A nanobody against a Salinivibrio GST N-terminal domain-containing protein

An arginine on a β-strand is the landmark of this site, with charged side chains from the nanobody gathered around it. The target is a GST N-terminal domain-containing protein from Salinivibrio, possibly just one domain of it. Every structure and every change in binding described here comes from computation, and none from laboratory measurement.

Target sequence: MGVIRWILGKIILVVEALTKPKSPKLSAEQTQALERLSEQFTLYQFAACPFCVKVRQASRKLGLPLAVKDAKRDMAARQALEQGGGRIKVPCLRIEDDAGDTRWMYESDDIIAYLNQQTAPIINKI

Starting nanobody: QVQLVESGGGLVQAEGSLRLSCLVSGDVDRIIEMGWYRQAPGKQREFVARINSYDYTQYADSVRGRFTISKDNSKKTLYLQMGSLQPEDTAVYYCRLDSQYSYWGQGTQVTVSS

Numbering runs sequentially along each chain and follows no antibody scheme. The landmark is target R103, on a strand running from D101 to M105. A loop carrying Y106 and E107 leads into a helix with D109, D110, A113, Y114 and Q117, while G85 and R87 lie in a neighboring stretch.

In the starting model, the binder's CDR1 meets the helix and the strand, CDR2 spreads from the strand to the loops and the start of the helix, and CDR3 reaches R103 and Q117. Each design is compared with the incumbent, the best design up to that point.

Design 1. The expectation is that R50→K, in the binder's CDR2, greatly weakens binding. R50 forms a salt bridge with target D101 and lies against target R103, despite their like charges. The lysine variant yields no reliable model of the complex. Lysine keeps the charge but lacks the flat guanidinium group, which can pair with a carboxylate while stacking on another arginine, so charge alone is probably insufficient here. The starting design remains the incumbent.

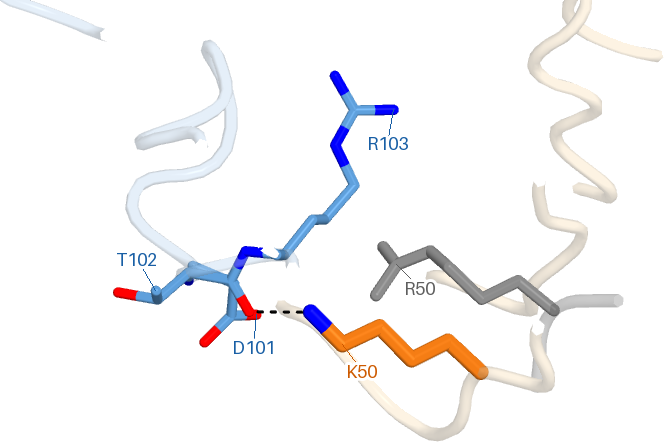
R50→K beside target D101, T102 and R103, with the old side chain in gray, the new one in orange and the target's residues in blue. Throughout, dashed lines are the polar contacts of just the one model drawn; the text counts only contacts that most of the models share.

Design 2. With Y54→F in CDR2, the predicted hold on the target is looser than the incumbent's. Binder Y54 rests against target E107 and D110, whereas the phenylalanine variant cannot be placed with confidence. Only a hydroxyl is removed, and it makes no hydrogen bond to the target in the starting model. Even so, a wholly nonpolar ring may be a poor neighbor for carboxylates that need water or polar partners. The change is dropped.

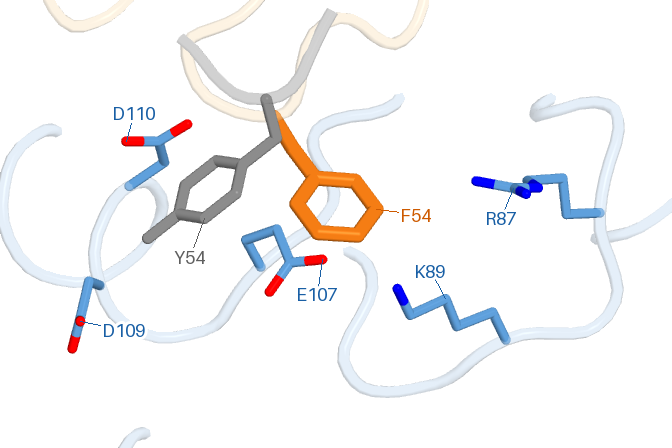
Y54→F laid onto the earlier design's pose, near target R87, K89, E107, D109 and D110.

Design 3. The R50→D variant is set against the incumbent, and its computed binding is far worse. An acid at this binder position could in principle attract target R103. It also gives up the salt bridge with target D101, brings a like charge toward that residue and is much shorter than arginine. No dependable pose emerges, and the likely reading is that R50 contributes more than its closeness to R103 costs. R50 stays.

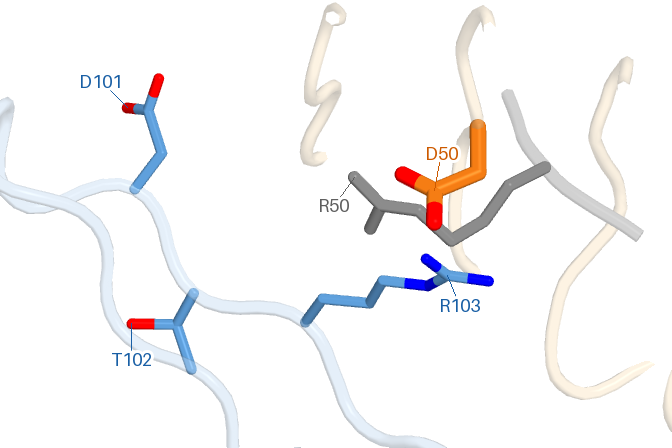
R50→D with target D101, T102 and R103.

Design 4. For Y101→S in the binder's CDR3, the predicted effect on binding is favorable. Tyrosine and serine both hydrogen-bond to target Q117 through the backbone, so the ring is not needed for that contact. The gains appear elsewhere: the binder's framework residue Y37 now hydrogen-bonds to target D101, and binder D98 to target Q117. Removing the bulky ring may let the loop and nearby framework settle closer to the target. This design becomes the incumbent.

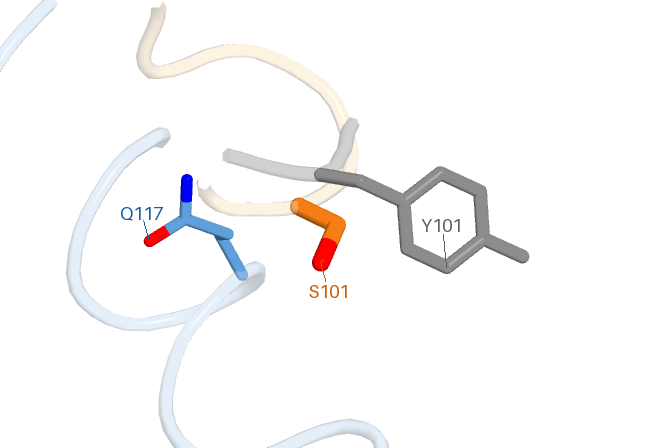
Y101→S beside target Q117.

Design 5. Given I32→L in CDR1, the binder is predicted to bind far more weakly than the incumbent. I32 sits against target M105, D110, A113 and Y114, a largely hydrophobic patch where strand meets helix. With leucine, the complex has no trustworthy model. The two side chains are equal in size, but isoleucine branches next to the backbone and leucine one carbon farther out, which suggests that shape matters as well as hydrophobicity. I32 is retained.

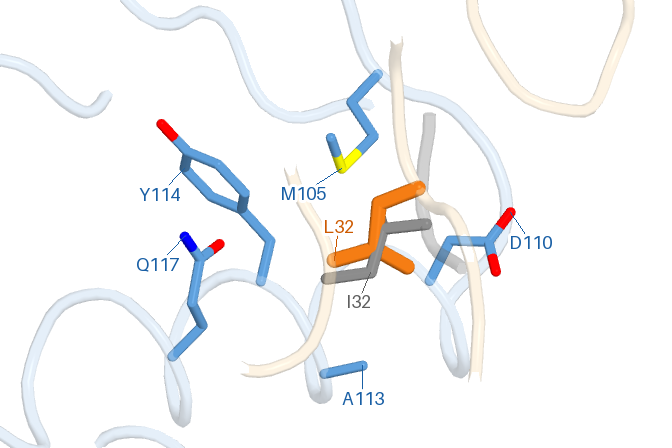
I32→L among target M105, D110, A113, Y114 and Q117.

Design 6. The forecast is that I32→Y weakens binding by a large margin. Tyrosine brings a long, flat ring and a hydroxyl to the place where the binder's isoleucine meets target M105, A113 and Y114. Again the prediction finds no convincing pose. Since neither a reshaped side chain nor a larger one is tolerated, the patch seems to offer a close fit with little spare room. The incumbent stands.

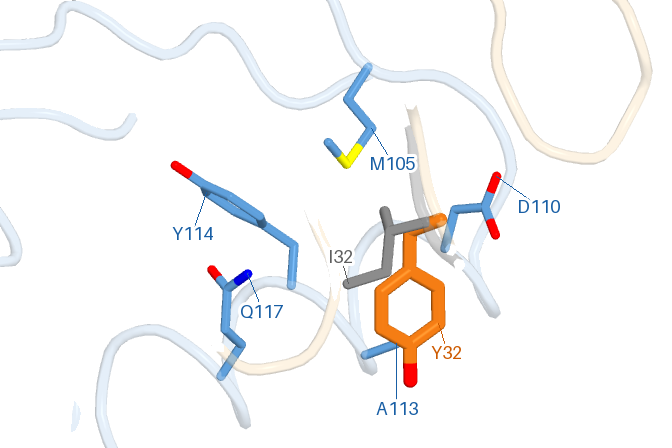
I32→Y laid onto the earlier design's pose, with target M105, D110, A113, Y114 and Q117.

Design 7. With R30→Q in CDR1, the modelled grip on the target is much looser than the incumbent's. Binder R30 forms a salt bridge with target D110, at the acidic start of the helix. Glutamine can donate hydrogen bonds, but it is shorter and uncharged, and the variant's position on the target becomes uncertain. Loss of the ion pair is the simplest explanation, and the change is not kept.

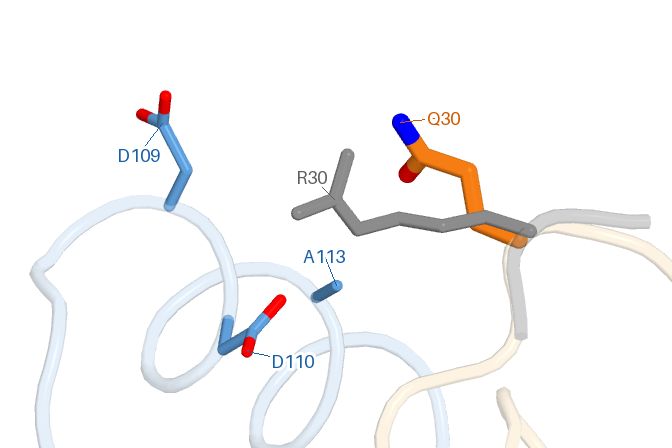
R30→Q laid onto the earlier design's pose, near target D109, D110 and A113.

Design 8. The R50→E variant is compared with the incumbent, and its predicted binding is far worse. Glutamate reaches farther than aspartate, yet it too leaves the binder without a reliable pose. It can neither reproduce R50's salt bridge with target D101 nor offer the same flat surface to target R103. Taken together, the lysine and both acids point to a need for arginine's combination of charge, length and shape. R50 is carried forward.

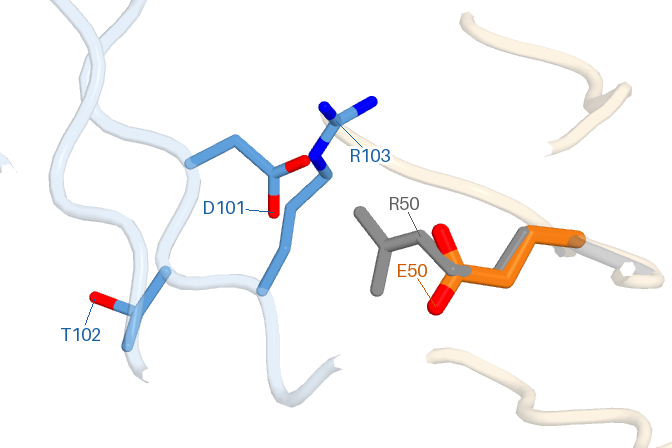
R50→E laid onto the earlier design's pose, with target D101, T102 and R103.

Design 9. For R30→N, the computed verdict on binding is strongly unfavorable. Asparagine is neutral like glutamine and shorter still, so it cannot replace the salt bridge from binder R30 to target D110. The model gives no clear placement for this variant. The result supports the inference that this acidic part of the helix calls for a long, positively charged partner. The incumbent is unchanged.

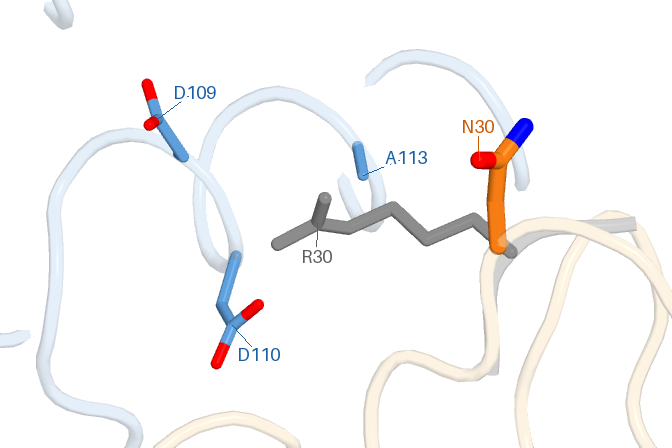
R30→N near target D109, D110 and A113.

Design 10. Given S99→A in CDR3, the binder is expected to bind more strongly than the incumbent. Its residue 99 hydrogen-bonds to target Q117 through the backbone both before and after the change, so the contacts do not explain the gain. Alanine may favor the local loop shape, or spare the cost of stripping water from a hydroxyl with no partner on the target. The new incumbent carries A99 along with S101.

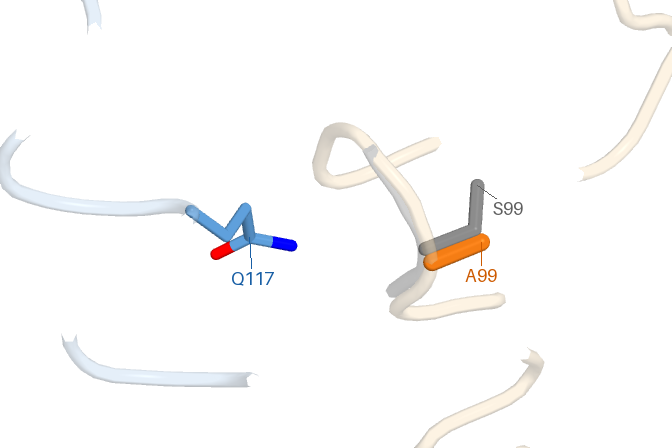
S99→A beside target Q117.

Design 11. The prediction is that Y54→N greatly strengthens binding. In the incumbent, binder Y54 lies against target E107 and D110 and by now also hydrogen-bonds to target D109. Asparagine gives up the D109 and D110 contacts, stays against E107 and gains a hydrogen bond to it. A compact amide plausibly suits this acidic surface better than a large ring does. That also fits the phenylalanine result, in which the bulk stayed and the polar group went. N54 joins A99 and S101 in the incumbent.

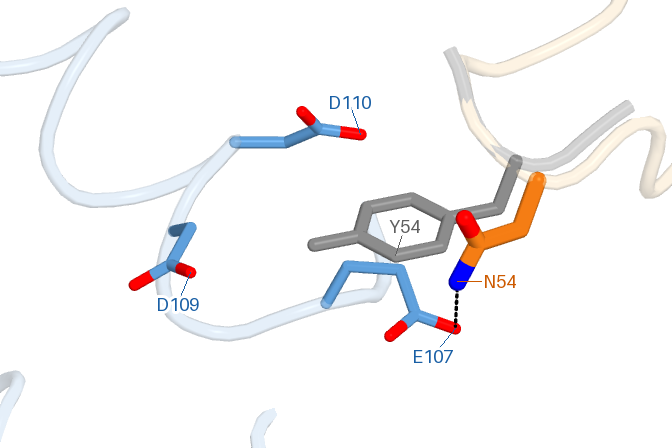
Y54→N with target E107, D109 and D110.

Design 12. With R30→N, now made in the N54 background, the predicted hold is much looser than the incumbent's. Binder R30 lies against target D109 and D110 and keeps its salt bridge with D110. This time the variant's contacts can be read, and N30 makes no consistent contact with the target. Binder Q58 picks up a hydrogen bond to the backbone of target G85, which evidently does not compensate. The improvements elsewhere have not made R30 dispensable, and it stays.

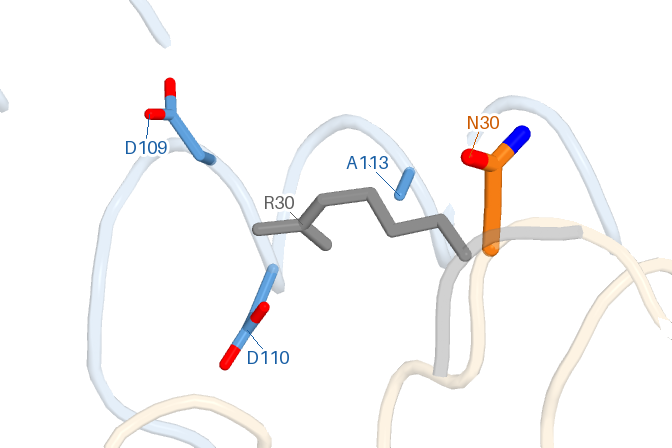
R30→N beside target D109, D110 and A113.

Design 13. The I32→L variant is rebuilt on the present incumbent, and its modelled binding is far worse. Binder I32 still nestles against target M105, D110, A113 and Y114, and leucine again leaves the pose unresolved. Seeing the same loss in two backgrounds strengthens the case that this patch selects for isoleucine's shape. The change is discarded.

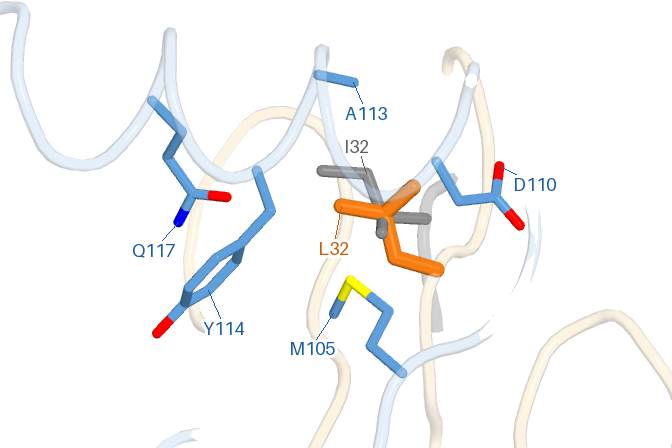
I32→L with target M105, D110, A113, Y114 and Q117.

Design 14. For Y56→Q in CDR2, the predicted effect is unfavorable. In the incumbent, the ring of binder Y56 rests on target R87 and Y106, and the residue hydrogen-bonds to the backbone of target G85. Glutamine replaces these contacts with hydrogen bonds to target R87 and E107. Exposed polar contacts compete with water, so they may be worth less than a ring seated against an arginine and another aromatic. The trade of ring for amide that helps at position 54 thus does not carry over to this different surface. Y56 is kept.

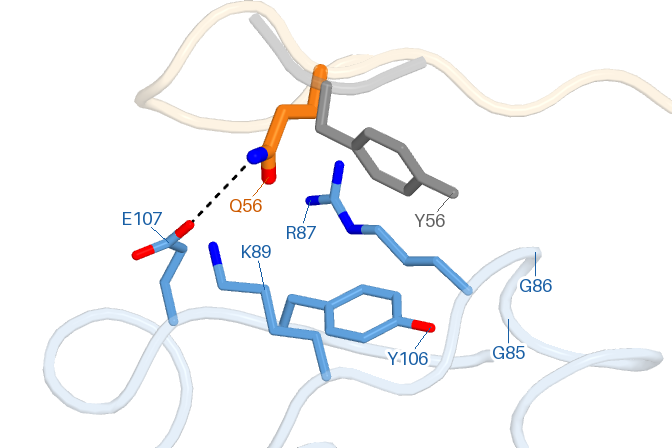
Y56→Q near target G85, G86, R87, K89, Y106 and E107.

Design 15. Given S101→P in CDR3, the binder is computed to bind far more weakly than the incumbent. Binder S101 reaches target Q117 through a backbone hydrogen bond, and the proline variant has no credible pose. Proline lacks a backbone NH and restricts the angles the chain can adopt. Either property could disturb the stretch of loop that meets Q117. S101 remains.

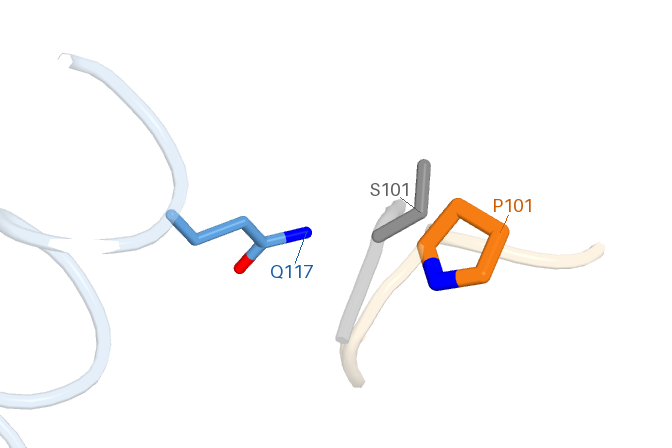
S101→P beside target Q117.

Design 16. The expectation is that N52→H, in CDR2, sharply weakens binding. Binder N52 only grazes target Y106, E107 and D110, yet with histidine the complex cannot be modelled confidently. Such light contacts do not account for so large a loss. The ring may crowd a tight space, or the asparagine may help shape the loop that presents binder S53 and N54. The incumbent keeps N52.

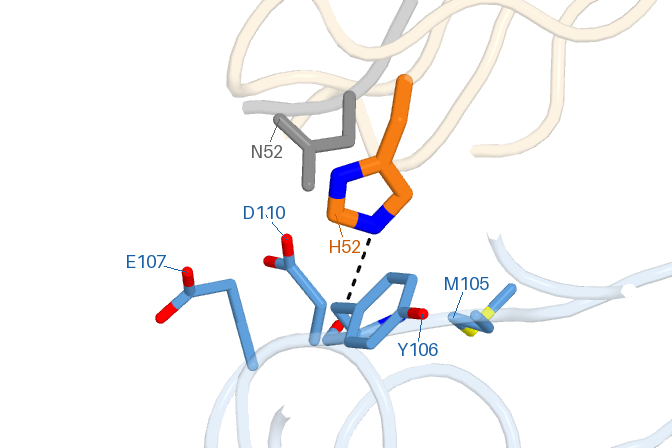
N52→H with target M105, Y106, E107 and D110.

Design 17. With S101→D, the predicted hold is much looser than the incumbent's. The backbone hydrogen bond from binder position 101 to target Q117 survives, so the contacts leave the loss unexplained. A carboxylate may be costly to desolvate here, or may unsettle a loop that already carries binder D98. Tyrosine, serine and aspartate all make the same backbone bond but fare differently, so the side chain apparently matters indirectly. The serine stays.

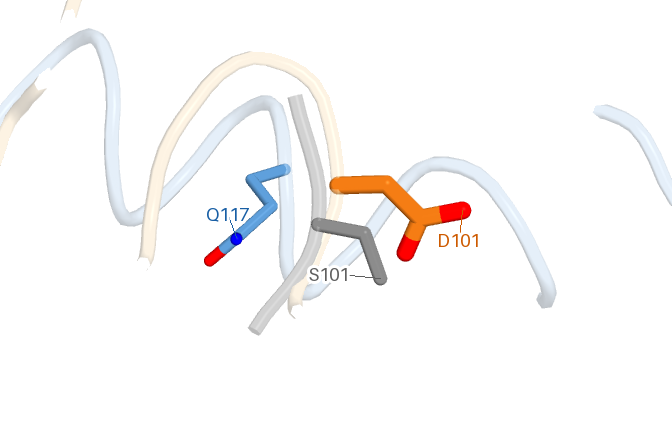
S101→D beside target Q117.

Design 18. The Q100→Y variant, altered in CDR3, is weighed against the incumbent, and its computed binding is far worse. Binder Q100 makes only glancing contact with target Q117, and the tyrosine variant gives no reliable pose. Little direct contact is lost, so the cause is uncertain. A bulky ring between binder A99 and S101 could displace the backbone that both use to reach Q117. The change is not adopted.

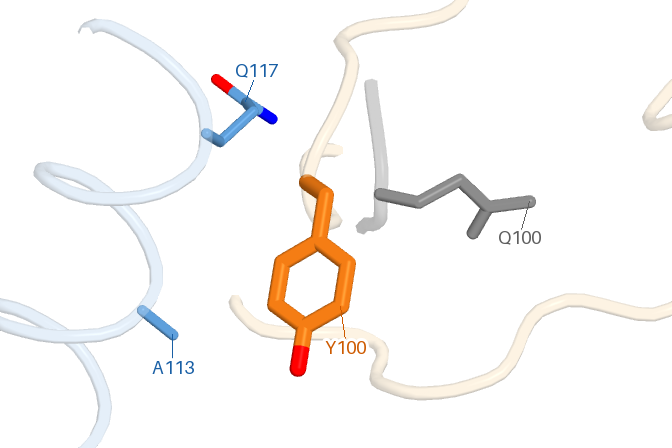
Q100→Y laid onto the earlier design's pose, near target A113 and Q117.

The best design overall is design 11, which carries Y54→N, S99→A and Y101→S. It is predicted to bind far better than the starting nanobody, and its interface is modelled with confidence.

Final sequence: QVQLVESGGGLVQAEGSLRLSCLVSGDVDRIIEMGWYRQAPGKQREFVARINSNDYTQYADSVRGRFTISKDNSKKTLYLQMGSLQPEDTAVYYCRLDAQSSYWGQGTQVTVSS

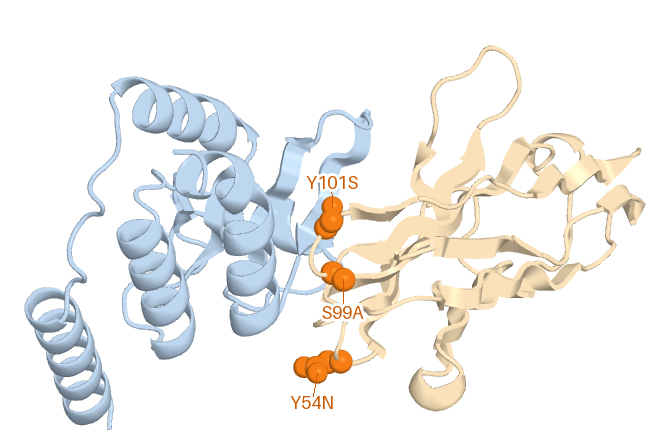
The whole final complex, with the target in pale blue, the binder in pale orange and the side chains that differ from the start as orange spheres.

The predictions favor a binder that keeps both of its salt-bridging arginines, with R30 facing target D110 and R50 bridging to target D101 while lying against R103. Between strand and helix, they favor isoleucine at binder position 32, fitted to target M105, A113 and Y114. Binder E33 and D98 pair with target R103, and binder Y37, S53 and Q58 hydrogen-bond to target D101, D110 and the W104 backbone, respectively. None of these supporting residues is varied, so their individual worth is unknown.

In CDR2, the preferred side chains are a compact amide at 54 for target E107 and a tyrosine at 56 for target R87 and Y106. In CDR3, the models favor small, uncharged residues, alanine at 99 and serine at 101, with the backbone making the bonds to target Q117. They argue against neutral amides at binder position 30, lysine or acids at 50, leucine or tyrosine at 32, a bare aromatic ring at 54, glutamine at 56, and proline or aspartate at 101. They also disfavor rings at 52 and 100, where light contact with the target does not mean there is room to grow.